Substitutions in a minibinder against Aeropyrum ribonuclease P protein component 2

The target, ribonuclease P protein component 2 from Aeropyrum: MRLRRLAGRRPRRRYVAFEVLSLDGPPPGKGEFEEALRGVYLKAFGAESLALARPRIVYYEEESGRGVVAVVRDYRYHILAALGLVRMAGGRRVLVVPLRTSGTVKGALRAFRSPGAPGRGGV

The starting binder, 65 residues long: SSSSSMSSEEVKDFLINAKIGLKLLKKNGDSDKEIEKFKKIVIKILKKNGVPEEVQKEFKKKLNE

The site on the target combined a largely nonpolar helical surface, including Ala44, Phe45, Tyr77, Leu80, Ala81, Gly84 and Leu85, with a strand running from Leu95 to Thr101. Lys43, Arg76 and Arg87 supplied positive charge. The binder laid two helices across this site.

Every complex described here was a computer model, and every binding outcome a prediction from it, with nothing measured. Each mutant was made from, and compared with, the leading design at that point, called the parent.

Mutant 1. Ile41Ser changed a residue in the binder's second helix that rested against the target's Phe45, Tyr77 and His78. The mutant was predicted to bind worse and was set aside. The model could not place it reliably. A small, polar serine probably left those three rings without a nonpolar partner.

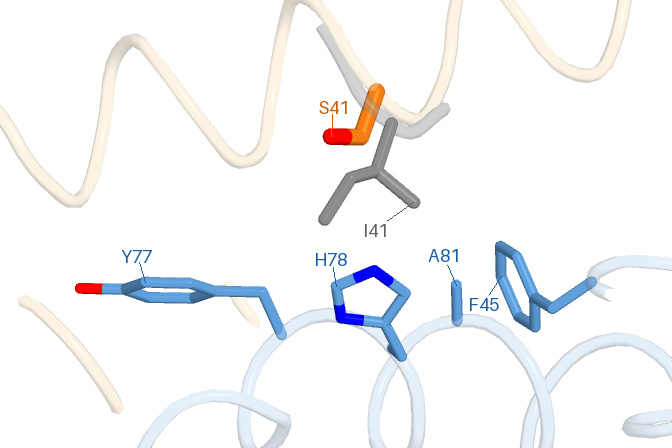
Ile41Ser overlaid on the parent's pose near target Phe45, Tyr77, His78 and Ala81, with the old side chain gray, the new one orange and target residues blue. Only one of the repeated predictions is pictured each time, with dashes for its possible hydrogen bonds; the description keeps to bonds found in a majority of the models.

Mutant 2. Asp13Glu + Asp30Val altered two acidic binder residues. Asp13, in the first helix, formed a salt bridge with target Arg87, while Asp30, in the loop between the helices, paired with target Arg76 and hydrogen-bonded to Tyr77. Predicted binding was far worse, and the parent stayed. No dependable pose emerged. Valine could make neither of Asp30's polar interactions, but the longer glutamate may also have contributed.

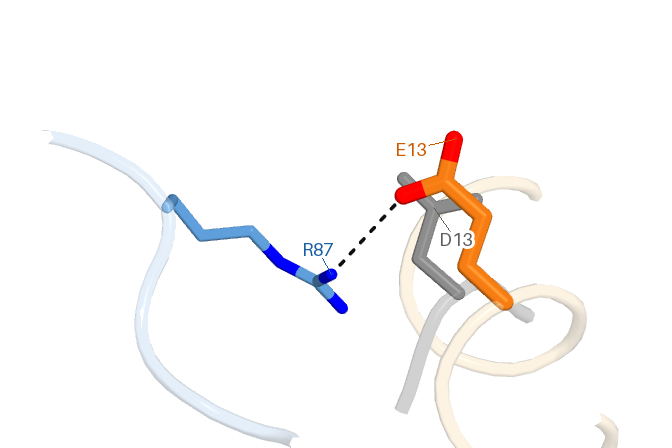
Asp13Glu beside the target's Arg87.

Mutant 3. Ser2Gln + Asn49Tyr replaced residues in the binder's N-terminal tail and second helix, neither in steady contact with the target. This mutant was predicted to bind better and became the parent. Tyr49 lay against target Lys43, which Gln2 only grazed, and binder Lys48 traded its hydrogen bond to the target's Ala44 backbone for packing against that residue. The ring plausibly extended the interface, although neither substitution was tested alone.

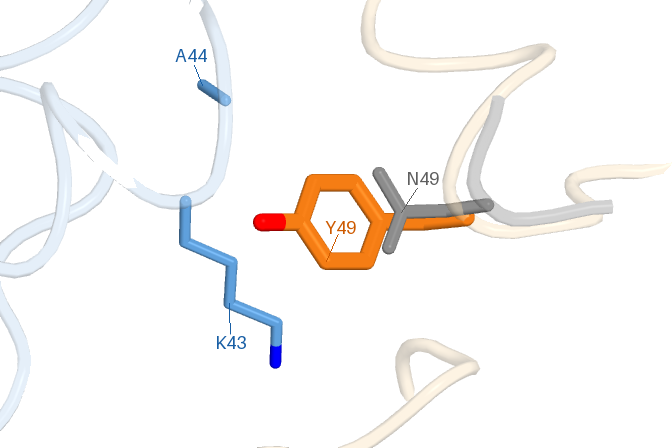
Asn49Tyr with target Lys43 and Ala44.

Mutant 4. Phe38Thr exchanged a ring in the binder's second helix that contacted target Tyr77, Leu80 and Ala81. The prediction was for far worse binding, so it was dropped. Its position on the target was uncertain. Threonine was probably too short and polar to cover this hydrophobic patch.

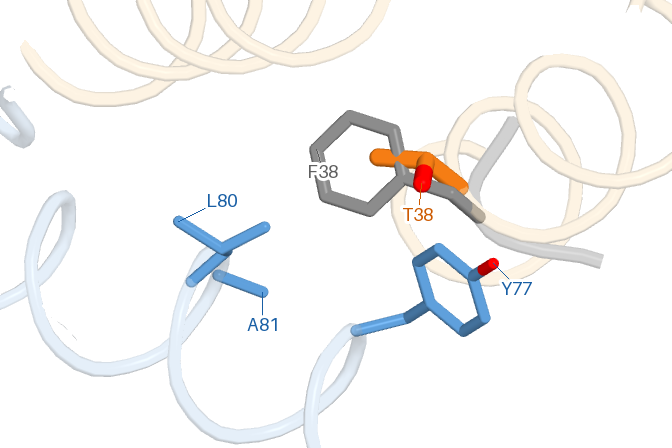
Phe38Thr with target Tyr77, Leu80 and Ala81.

Mutant 5. Phe14Leu + Phe38Trp changed the binder's first-helix ring over target Gly84 and Leu85, together with the ring facing Tyr77, Leu80 and Ala81. The pair was predicted to bind far worse and was not kept. Leu14 lost both contacts and merely brushed target Arg87, while Trp38 retained Tyr77 and Leu80 but lost Ala81. New contacts from binder Glu34, Ile45 and Lys48 evidently did not compensate. Either altered shape could have spoiled the fit.

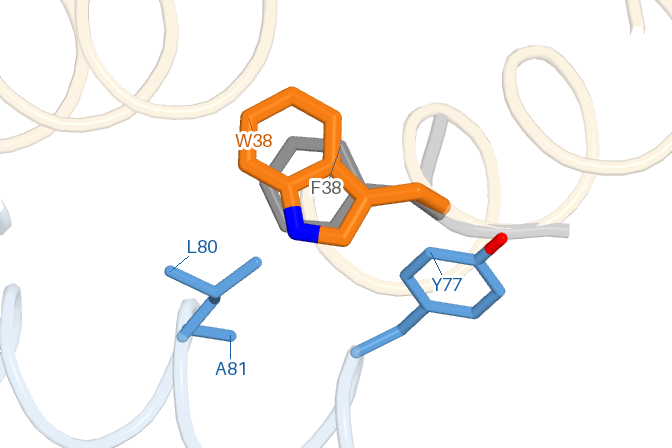
Phe38Trp with target Tyr77, Leu80 and Ala81.

Mutant 6. Ile45Phe enlarged a residue in the binder's second helix that touched the target's Phe45 and Leu85. Binding was predicted to be far worse, leaving the parent in place. With no trustworthy pose, the cause could only be inferred: a rigid ring may have needed more room than this spot offered.

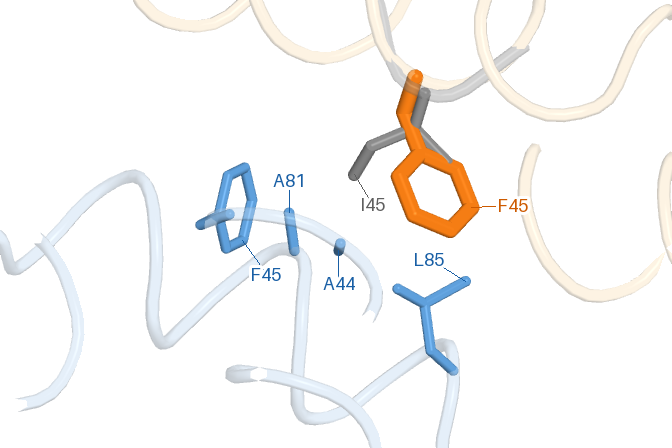
Ile45Phe overlaid on the parent's pose, with target Ala44, Phe45, Ala81 and Leu85.

Mutant 7. Gly21Leu added a side chain where the binder's first helix lightly touched target Leu80 and Pro98. It was predicted to bind far worse and was discarded. The model found no convincing arrangement. Glycine probably let the helix approach the target closely, and leucine would have wedged them apart.

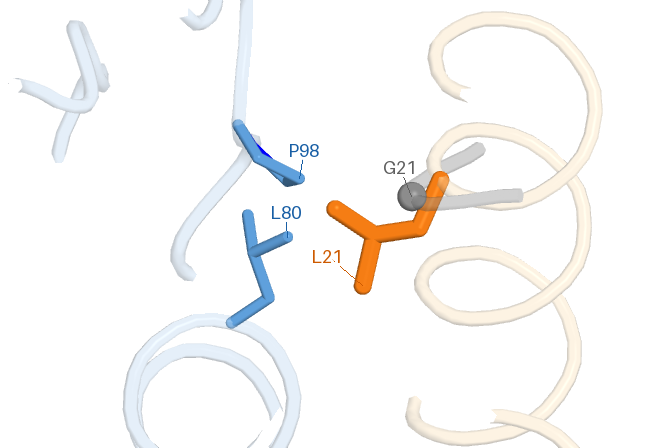
Gly21Leu with target Leu80 and Pro98.

Mutant 8. Ser4Asn + Phe14Trp changed a tail residue that grazed target Lys43 and the binder ring covering Gly84 and Leu85. Far worse binding was predicted, and neither substitution was retained. Asn4 still only skimmed Lys43. Trp14 kept the old contacts and added target Ala81, but binder Asp13 lost its salt bridge with Arg87. The larger ring may have disturbed its neighbour, though the tail substitution could not be excluded.

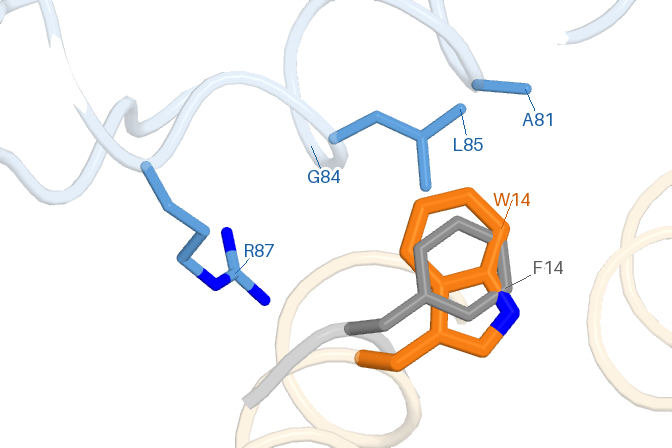
Phe14Trp with target Ala81, Gly84, Leu85 and Arg87.

Mutant 9. Ile41Asp put a negative charge at the binder position facing target Phe45, Tyr77 and His78. The mutant was predicted to bind far worse and went no further. It could not be positioned with any certainty. Burying a carboxylate among these rings would probably have cost it the surrounding water with little in return.

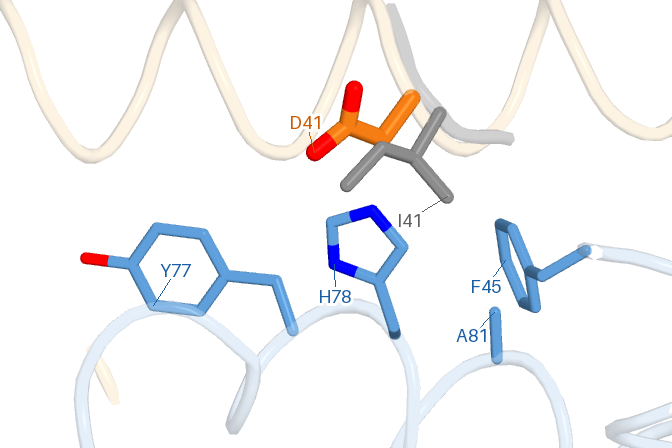
Ile41Asp with target Phe45, Tyr77, His78 and Ala81.

Mutant 10. Lys48Gly removed a side chain in the binder's second helix that leaned on target Ala44. Predicted binding was better, and this became the parent. Gly48 made no lasting contact with the target, so the contacts did not explain the gain. One possibility was relief from having a positive charge near target Lys43.

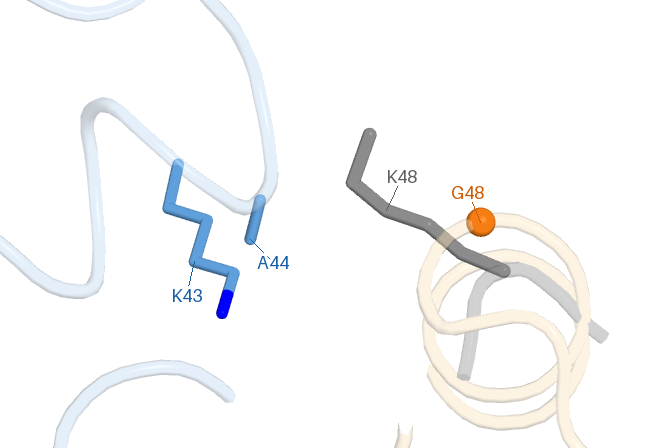
Lys48Gly with target Lys43 and Ala44.

Mutant 11. Ile41Gln offered the target's Phe45, Tyr77 and His78 a longer, neutral amide in place of the binder's isoleucine. It was predicted to bind far worse, and the parent stood. Again the pose was unresolved. Serine, aspartate and glutamine differed in size and charge but were all polar, which suggested that this position needed a hydrocarbon surface.

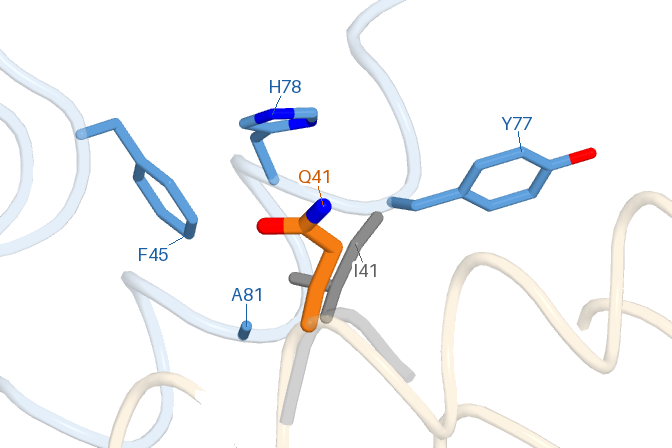
Ile41Gln with target Phe45, Tyr77, His78 and Ala81.

Mutant 12. Phe14Tyr added a hydroxyl to the binder ring over target Gly84 and Leu85. The mutant was predicted to bind better and was carried forward. Tyr14 preserved both contacts and hydrogen-bonded to the backbone of target Ala81, while binder Tyr49 gained contact with Leu85. Unlike leucine or tryptophan, tyrosine kept the original ring shape, and the added polar bond probably helped seat it.

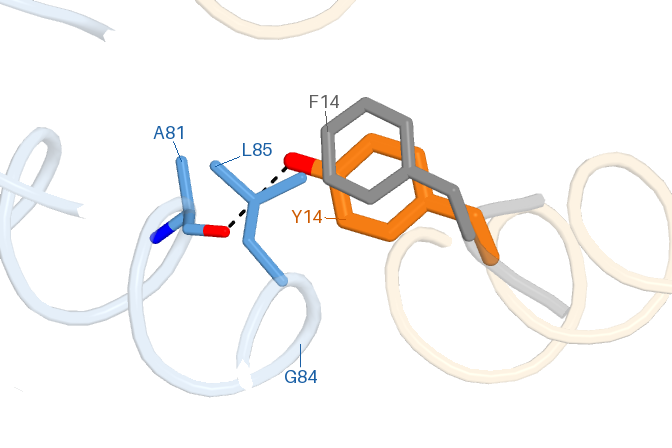
Phe14Tyr with target Ala81, Gly84 and Leu85.

Mutant 13. Ser3Tyr + Leu24Gln changed a tail residue that brushed target Lys43 and a first-helix leucine lying along target Pro98, Leu99 and Arg100. Predicted binding was far worse, so the parent remained. Tyr3 had no stable contact. Gln24 kept the leucine's partners and added hydrogen bonds to target Thr101 and the Pro98 backbone. Those bonds may not have repaid the cost of burying an amide, but the two substitutions were never separated.

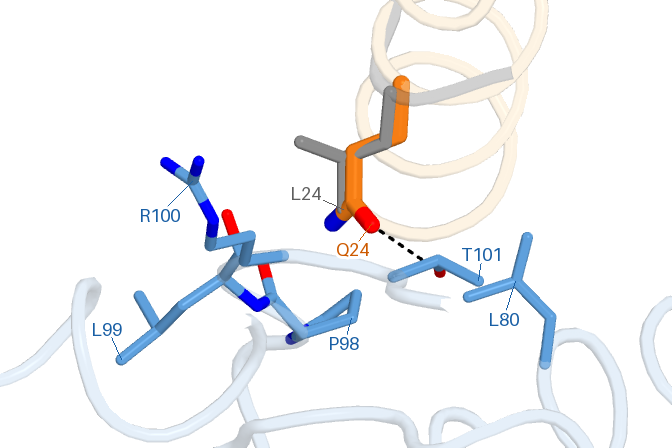
Leu24Gln with target Leu80, Pro98, Leu99, Arg100 and Thr101.

Mutant 14. Met6Ile altered a tail residue of the binder that just reached target Leu85. The model predicted far worse binding, and methionine was kept. Ile6 made no steady contact. A shorter, branched side chain may have lacked the reach, although so light a contact hardly explained so large a loss.

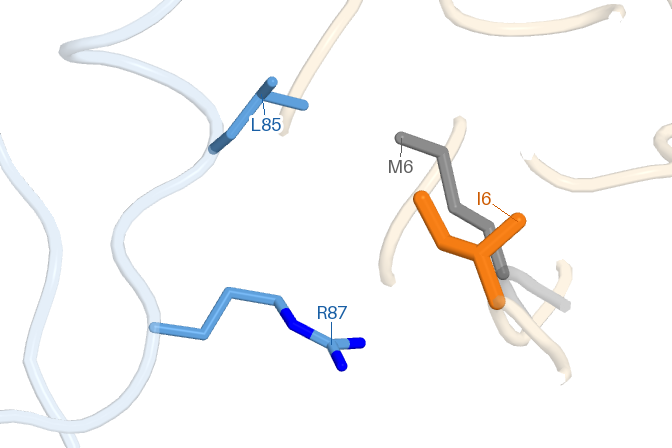
Met6Ile with target Leu85 and Arg87.

Mutant 15. Ile45Gly removed a binder side chain that by then contacted the target's Ala44, Phe45 and Leu85. This mutant was predicted to bind better and became the parent. Gly45 only skimmed target Ala44 and Phe45, but binder Met6 settled against Leu85 and binder Lys44 against Phe45. Binder Tyr14 exchanged its hydrogen bond to Ala81 for packing, and Phe38 lost contact with Ala81. Removing bulk probably let the neighbours fit better, consistent with the earlier result for phenylalanine here.

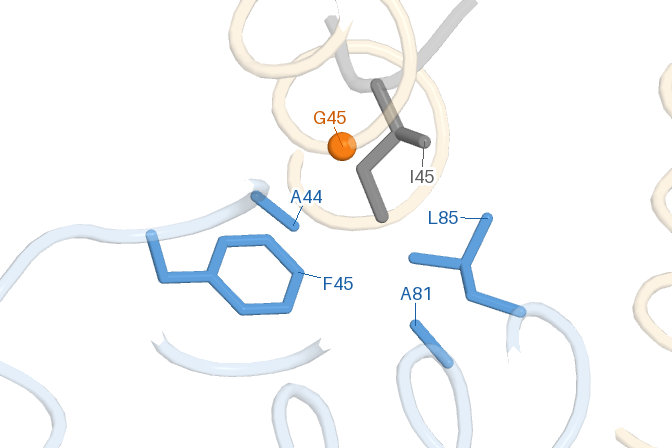
Ile45Gly with target Ala44, Phe45, Ala81 and Leu85.

Mutant 16. Asp13Gly + Ile41Val shortened two binder residues. Asp13 touched target Leu95 and formed a salt bridge with Arg87, while Ile41 met Phe45, Tyr77 and His78. Predicted binding was about the same, and the parent was retained. Val41 kept all three contacts, and Gly13 hydrogen-bonded to Arg87 through its backbone. Binder Asn28 gained a hydrogen bond to target Thr101, while Glu34 stopped resting on Tyr77. Valine apparently preserved the necessary nonpolar surface, although opposing effects could have cancelled.

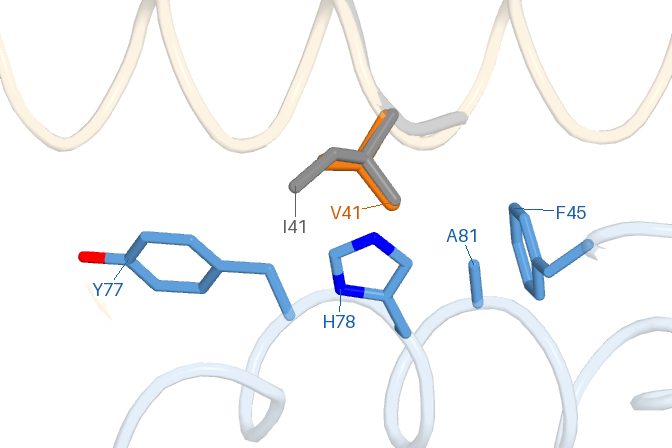
Ile41Val with target Phe45, Tyr77, His78 and Ala81.

Mutant 17. Gly45Glu placed a charged side chain where the binder lightly touched the target's Ala44 and Phe45. It was predicted to bind far worse and was not adopted. Glu45 lay against target Ala44 and Leu85, while the binder lost the contacts of Met6 with Leu85 and Tyr14 with Ala81, and Asp13's salt bridge. New polar bonds from binder Gln2, Glu10 and Asp30 did not make up the difference. Glutamate probably restored the crowding and brought charge onto a nonpolar surface.

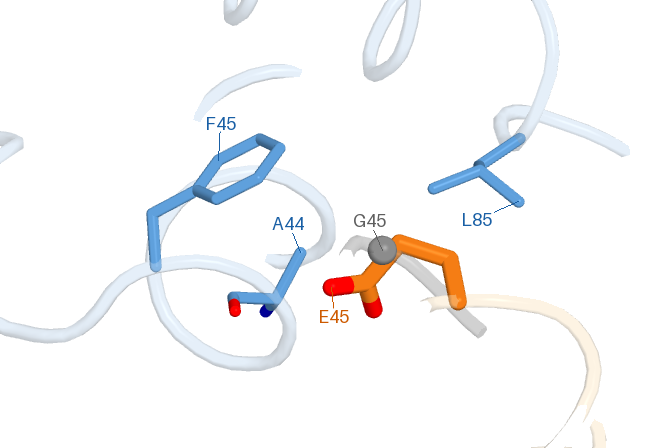
Gly45Glu with target Ala44, Phe45 and Leu85.

The best design overall was mutant 15, carrying Ser2Gln + Phe14Tyr + Ile45Gly + Lys48Gly + Asn49Tyr. It was predicted to bind far better than the starting binder, and its interface was modelled with confidence.

Its sequence: SQSSSMSSEEVKDYLINAKIGLKLLKKNGDSDKEIEKFKKIVIKGLKGYGVPEEVQKEFKKKLNE

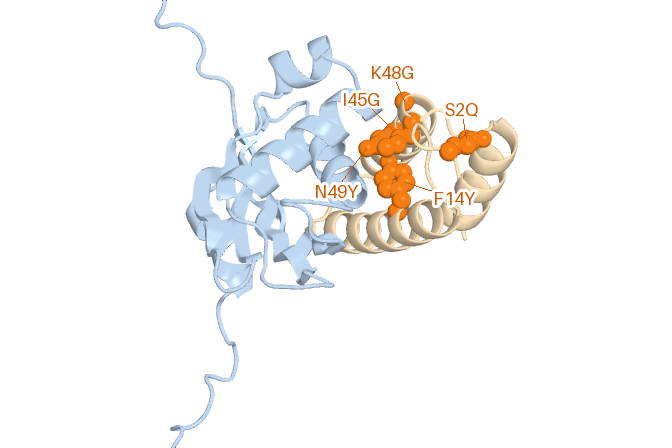
The final complex, with the target pale blue, the binder pale orange and side chains that differ from the start shown as orange spheres.

The predictions favored a hydrophobic centre on the binder: isoleucine, or possibly valine, at 41 against target Phe45, Tyr77 and His78, phenylalanine at 38 against Tyr77 and Leu80, and tyrosine at 14 over Ala81, Gly84 and Leu85. They also favored methionine at 6 near target Leu85, and glycine at 21, 45 and 48.

On evidence from paired substitutions only, they supported binder Tyr49 beside target Lys43, Leu24 along the strand and Asp30 near Arg76 and Tyr77. Acidic binder residues met the target's Arg76 and Arg87, though Asp13's salt bridge appeared replaceable.

What the predictions disfavored was a polar side chain at binder position 41, a small polar one at 38, bulk at 21, and bulk or charge at 45. Extra hydrogen bonds and salt bridges did not by themselves mean better predicted binding, and a close nonpolar fit seemed to matter more.